Client: The target is a winged helix-turn-helix transcriptional regulator from Alphaproteobacteria.

Target sequence: MDDAHPLPSETGPDVKPGWSEVVGQGAFDPAFHEAGELVGRRWTGAIVRALFHGNVRFREIADAVPGLSDRTLSARLKELTAHGIVEGDPSGRGYRLTEKGRDLRLILIELAKWAHRWRDAPGG

Starting minibinder sequence: PPSPSSREETKEFILEFLENDLEAAQKKYEELKAKGDPGDEPLMKTLKEMIEMTKRMIEKVEAQ

Co-folded model of the target and the binder:
């Protein structure tokens, strides 16, 4: 008895298209859109910053980001991993930024500058 | 209404932000180095790269 297994029948890419391929890629860039949604969450910046400091174990990251629950951190780490920003260490040593994730920091710095500039009237 | 922070106030904030990042990463690097666990070598290499990146960012901001 043989287990069924996929046939090597392939004349073109067998890539599952995203919604952007269906609509076209004119002015809308799905990678930019997705990155914007990810970067815009407060926890993303804080988690990336904690990793940048070398806090790679789950507990270290959680301790570095006050107010972030373990459940939320776990979910955010999974999302960041799915986007290639973070990777897990197979040896169980925790998480680390990928090269893509380290590059994201440039954007987070500009966001921090913009946010600081426009946080008018915390005391007003 | 209060006006946005000045360019100088924002520059000072970002320098402090980056200097804190640098100090934290350097402290972690030294802690790992002192432990001497060979399993930490990939993290130590990554930290060193991030430390150098942060130093360059500080230099760029200071030059503005």
């Amino acid at each position: 008895m043989d287990d069924a297994h996929p046939l090597p029948s392939e004349t073109g890419p067998d890539v599952k298209p995203g919604w952007s391929e269906v609509v076209g890629q004119g002015a809308f860039d799905p990678a930019f859109h997705e990155a914007g949604e990810l970067v815009g969450r407060r926890w993303t910046g804080a988690i990336v910053r904690a990793l940048f400091h070398g806090n790679v174990r789950f507990r270290e990251i959680a301790d570095a980001v006050p107010g972030l629950s373990d459940r939320t951190l776990s979910a955010r780490l999974k999302e960041l991993t799915a986007h290639g920003i973070v990777e897990g260490d197979p040896s169980g040593r925790g998480y680390r930024l990928t090269e893509k994730g380290r590059d994201l920091r440039l954007i987070l710095i500009e966001l921090a500058k913009w946010a600081h500039r426009w946080r008018d009237a915390p005391g007003g | 209404p209060p006006s946005p922070s000045s360019r100088e106030e924002t520059k000072e904030f970002i320098l402090e932000f980056l200097e804190n990042d640098l100090e934290a990463a350097q402290k972690k690097y030294e802690e790992l180095k002192a432990k001497g666990d060979p399993g930490d070598e990939p993290l130590m290499k990554t930290l060193k790269e991030m430390i150098e990146m942060t130093k360059r960012m500080i230099e760029k901001v200071e030059a503005q």

Consultant: All structures and effects described here come from computation, and none has been measured experimentally.

Client: Does the binder gain or lose affinity with F17→L, in its first helix?

Consultant: It is predicted to gain affinity. F17 lies against the target's R49 and hydrogen bonds to it through the backbone. Leucine keeps the side-chain contact, while the binder's T10 gains a hydrogen bond to the target's H116 and some packing is lost elsewhere. A smaller hydrophobic side chain may fit better beside the arginine. This variant becomes the parent, the design that further mutations build on.

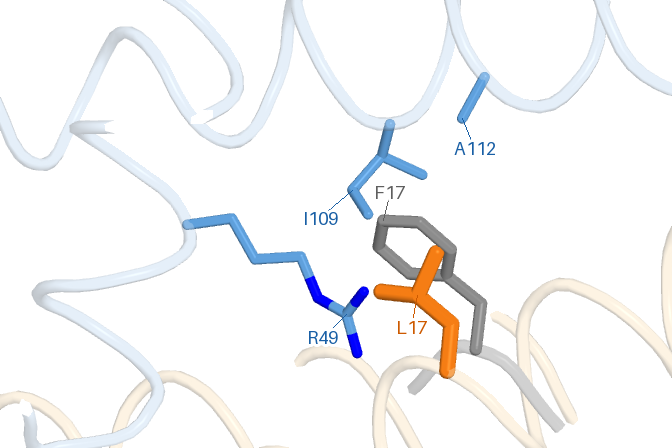
F17→L beside the target's R49, I109 and A112, with the old side chain gray, the new one orange and target residues blue. Dashes in these pictures mark polar contacts in a single prediction; only those that persist from model to model count as bonds in the text.

Client: Would M50→G, in the second helix, help or hurt the interaction?

Consultant: It should help. Methionine rests against the target's F52 and R102, whereas glycine only grazes F52. Meanwhile the binder's D21 reaches that ring, and its F13 and M57 regain contact with the target's A112 and I109. Removing methionine may let the rest of the interface settle. G50 is carried forward.

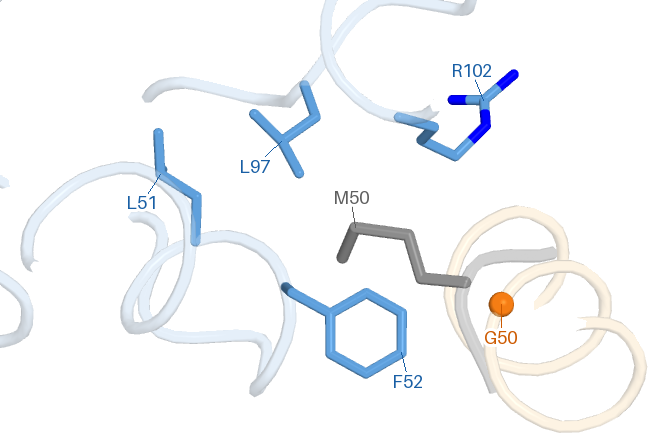
M50→G with the target's L51, F52, L97 and R102.

Client: Would you expect L18→M to help the binder engage the target?

Consultant: No, predicted engagement is about the same. Both side chains meet the target's helical I109, suggesting that either supplies enough hydrophobic bulk. The parent keeps L18.

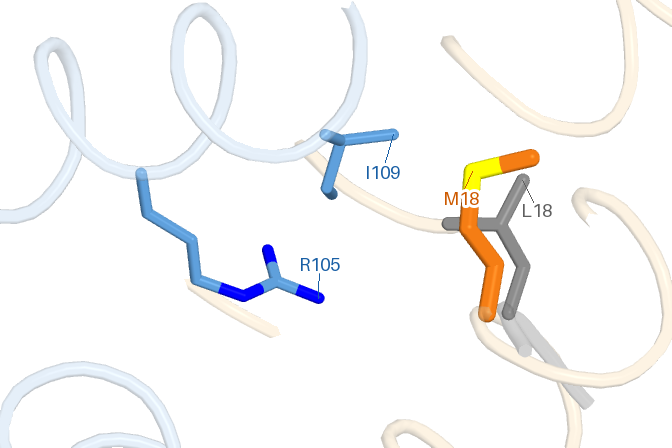
L18→M with the target's R105 and I109.

Client: Comment on whether P42→N, in the second helix, favours or disfavours binding.

Consultant: It disfavours binding in the model. Proline and asparagine both only brush R96, on a target strand, so the contacts don't explain the drop. The parent is unchanged.

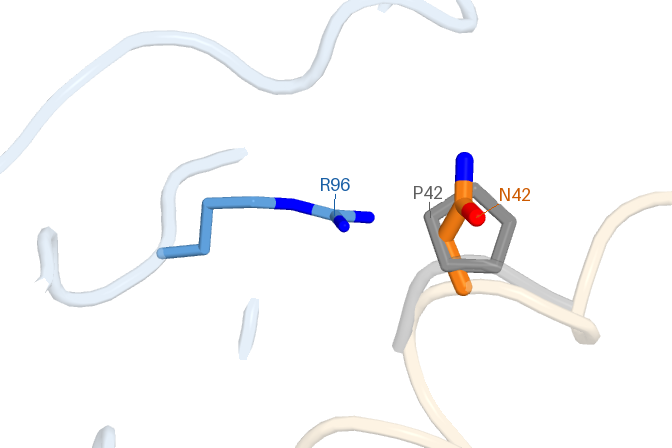
P42→N near the target's R96.

Client: Does L17→T gain or lose affinity relative to the parent?

Consultant: The prediction is a large loss. In the parent, leucine provides both packing and a backbone hydrogen bond to the target's R49, and threonine hardly reaches that residue. It is probably too short and polar to cover the arginine's hydrocarbon stem. L17 stays.

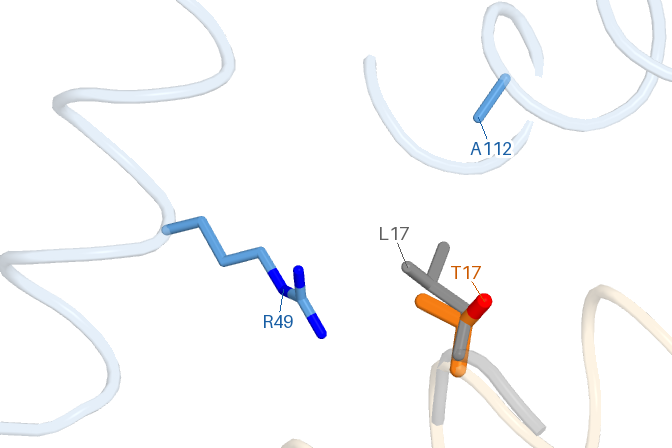
L17→T with the target's R49 and A112.

Client: Would G50→F help or hurt?

Consultant: It is predicted to help. Where glycine offers almost nothing, phenylalanine nestles against the target's F52, H53 and R105, although the binder's L18 loosens its contact with the target's I109. A flat ring suits aromatic and arginine neighbours. Since methionine fared worse than glycine, shape probably matters more than bulk alone. F50 joins the parent.

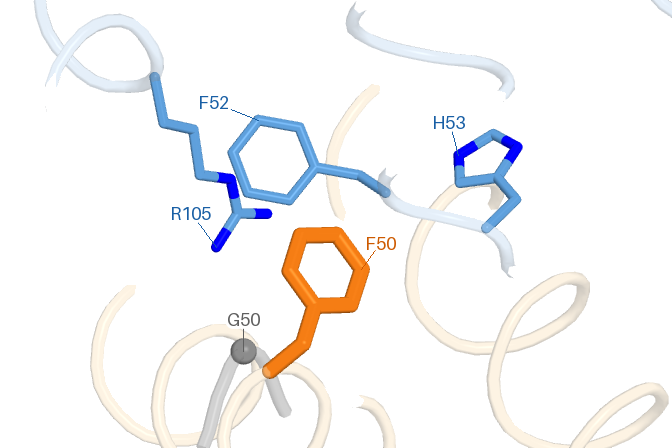
G50→F with the target's F52, H53 and R105.

Client: Would you expect L47→Q, in the second helix, to help engagement?

Consultant: No, it should hinder it. Leucine leans on the target's H53. Glutamine instead hydrogen bonds to the target backbone at F52, H53 and G54, while the binder's F50 slips away from H53 and R105. The new bonds apparently fail to repay the lost packing and the cost of taking an amide out of water. L47 stays.

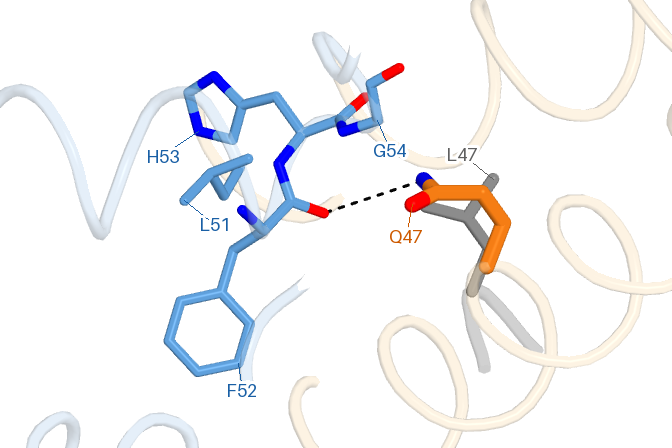
L47→Q with the target's L51, F52, H53 and G54.

Client: Comment on whether K28→E, in the first helix, favours binding.

Consultant: It strongly disfavours predicted binding. Lysine lies over the target's loop residue G54 and forms a salt bridge with its E60. With glutamate, no reliable bound arrangement emerges, plausibly because attraction turns into repulsion. The parent keeps K28.

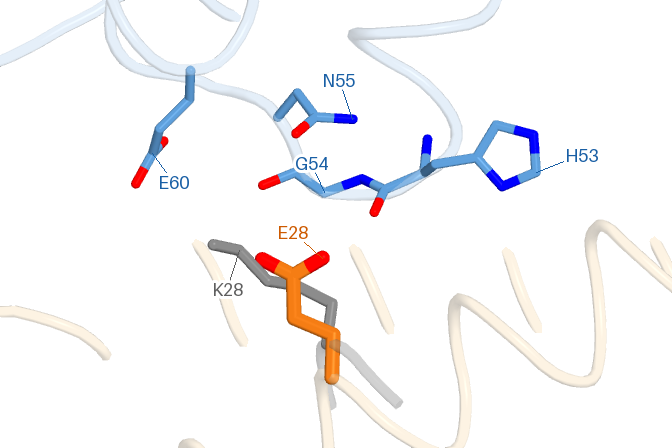
K28→E with the target's H53, G54, N55 and E60.

Client: Is affinity gained or lost with D21→M, also in the first helix?

Consultant: A great deal is predicted to be lost. Aspartate forms salt bridges with the target's R49 and R105 and hydrogen bonds to its H53. Uncharged methionine cannot replace that network, and the model cannot place the variant with confidence. D21 stays.

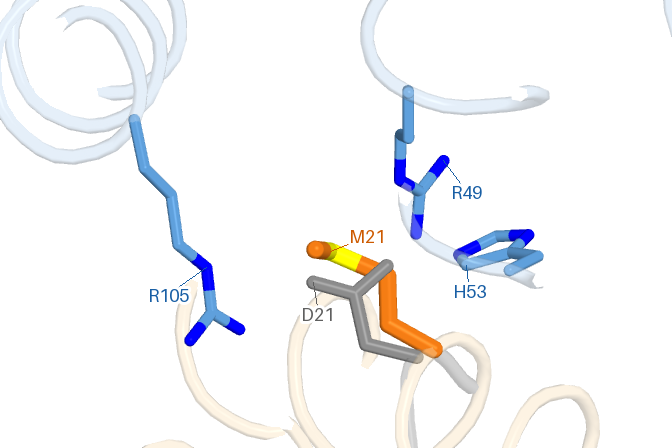
D21→M laid onto the parent's pose, with the target's R49, H53 and R105.

Client: Would L18→A help or hurt?

Consultant: It should hurt badly. In this parent, leucine only skims the target's R105 and I109, and alanine makes no consistent contact. Such light contacts hardly explain so large a drop. Since methionine was tolerated earlier, a sizeable hydrophobic residue may support the binder's own fold or its neighbours. L18 stays.

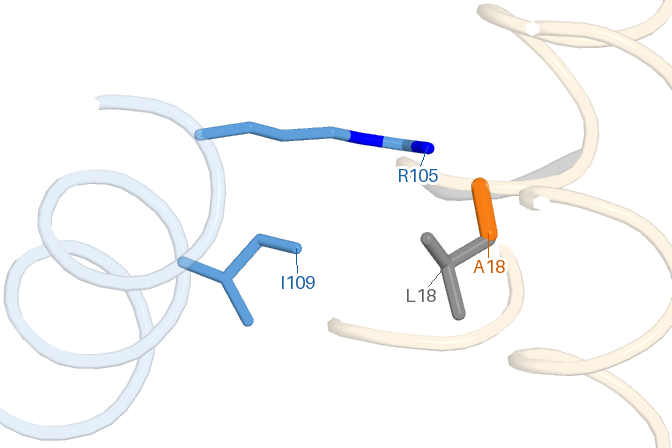
L18→A with the target's R105 and I109.

Client: Would you expect D21→Q to help engagement?

Consultant: No, it should hinder it severely. As with methionine, aspartate's links to the target's R49, H53 and R105 give way to an uncertain pose. Glutamine can hydrogen bond, but it is longer and neutral, so polarity alone seems insufficient between these arginines. D21 is retained.

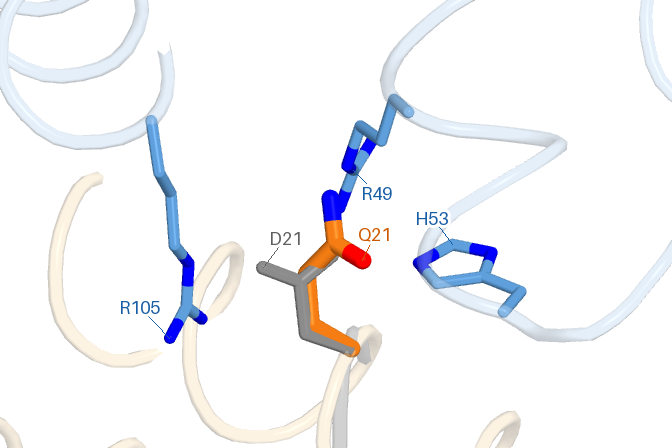
D21→Q laid onto the parent's pose, with the target's R49, H53 and R105.

Client: Comment on whether A24→I, in the first helix, favours or disfavours binding.

Consultant: It does neither in the predictions. Alanine already touches the target's H53, and isoleucine meets the same residue. There seems to be room for extra bulk but no reward for it. A24 stays.

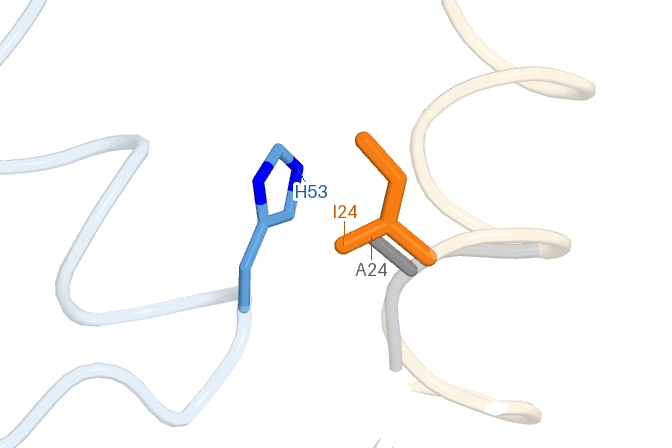
A24→I beside the target's H53.

Client: Does the binder gain or lose affinity with S3→I and L47→M together?

Consultant: It is predicted to lose a lot. Position 3, in the binder's opening loop, scarcely meets the target's A121 either way. At 47, methionine trades leucine's contact with the target's H53 for one with G54, and the binder's L17 loses its backbone hydrogen bond to the target's R49. That shift could matter, but neither mutation is isolated, and neither is kept.

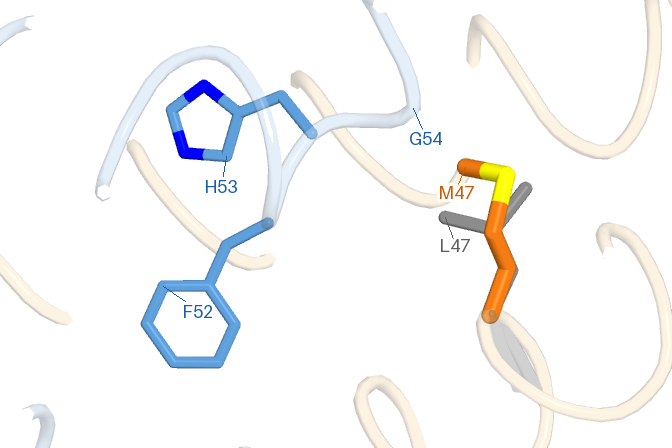
L47→M with the target's F52, H53 and G54.

Client: Would F50→N help or hurt?

Consultant: It should hurt. Asparagine still touches the target's F52 and adds hydrogen bonds to that residue's backbone and to R102, but it gives up the ring's contacts with H53 and R105. As at position 47, polar bonds seem a poor exchange for well-fitted packing. F50 stays.

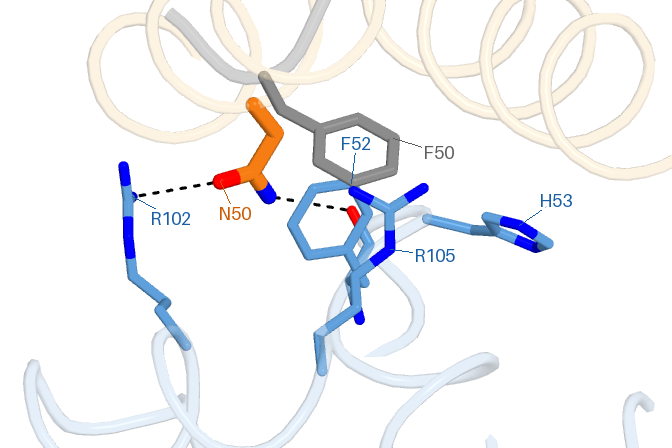
F50→N with the target's F52, H53, R102 and R105.

Client: Would you expect P42→N with T46→D, both in the second helix, to help engagement?

Consultant: Yes, the pair should help. Threonine only grazes the target's R102, whereas aspartate forms a salt bridge with its R96. Position 42 goes from no stable contact to brushing R96. P42→N alone hurt an earlier parent, which points to the new charge pair as the likely benefit, though T46→D is not assessed alone. Both mutations are carried forward.

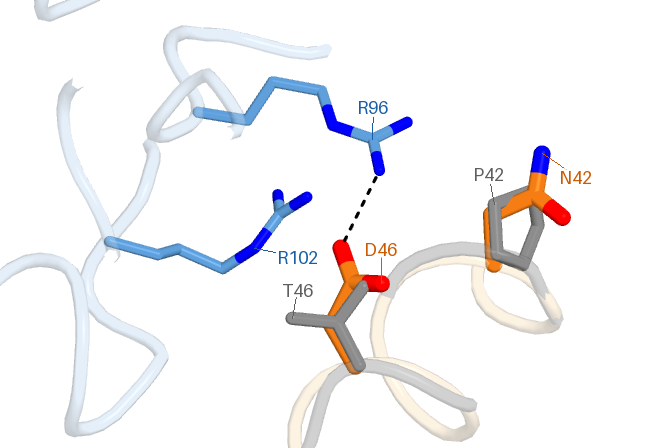
T46→D and P42→N with the target's R96 and R102.

Client: Comment on whether L17→I favours or disfavours binding.

Consultant: Neither, according to the model. Both residues make the backbone hydrogen bond to the target's R49. Isoleucine branches like threonine but matches leucine in size and hydrophobicity, so those properties probably count for more than branching. L17 stays.

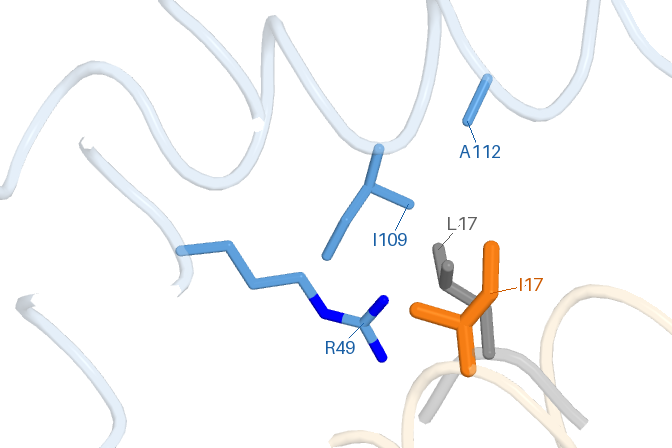
L17→I with the target's R49, I109 and A112.

Client: Does N20→H, in the first helix, gain or lose affinity?

Consultant: Neither gain nor loss is predicted. Asparagine lies just within reach of the target's R49, and histidine hydrogen bonds to it. That arginine is already engaged by the binder's L17 and D21, so another partner may add little. N20 stays.

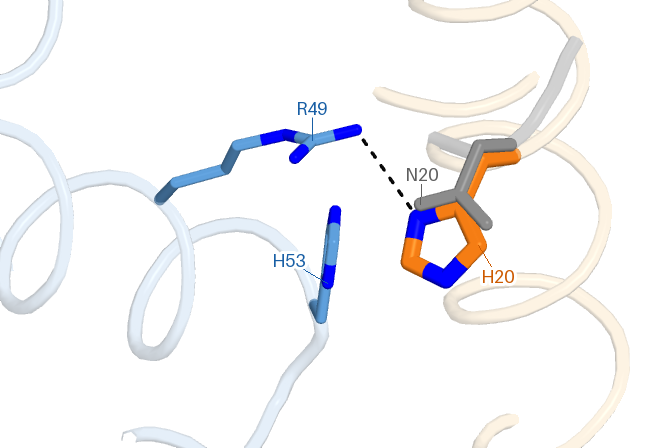
N20→H with the target's R49 and H53.

Client: Which design is best overall?

Consultant: The one carrying F17→L, P42→N, T46→D and M50→F, the last reached by way of glycine. Its predicted binding is far better than the starting design's, and its interface is modelled with confidence.

Final sequence: PPSPSSREETKEFILELLENDLEAAQKKYEELKAKGDPGDENLMKDLKEFIEMTKRMIEKVEAQ

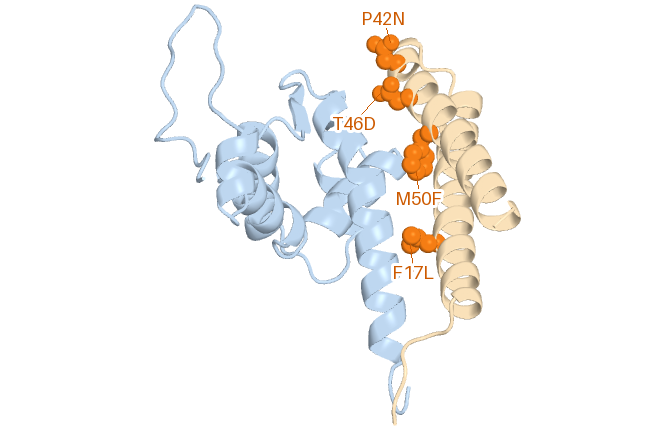
The final complex, with the target pale blue, the binder pale orange and side chains that differ from the start as orange spheres.

Client: What does this target want from a binder?

Consultant: The predictions favour matched charges around a well-fitted hydrophobic patch. The binder's D21 sits between the target's R49 and R105, K28 pairs with the target's E60, and D46, introduced alongside N42, pairs with its R96. Phenylalanine is the preferred residue tried at binder position 50, against the target's F52, H53 and R105, with leucine at 47 beside H53. Position 17 does best with leucine or isoleucine, and 18 accepts leucine or methionine. The binder's P4, S5, T10, F13 and I14 extend the interface along the target's helix from A112 to W118, though no step varies them.

The predictions argue against neutral replacements at 21, reversing the charge at 28, threonine at 17, alanine at 18, and trading packing for amide hydrogen bonds at 47 or 50. Extra bulk at 24 or an added hydrogen bond from 20 brings no expected benefit.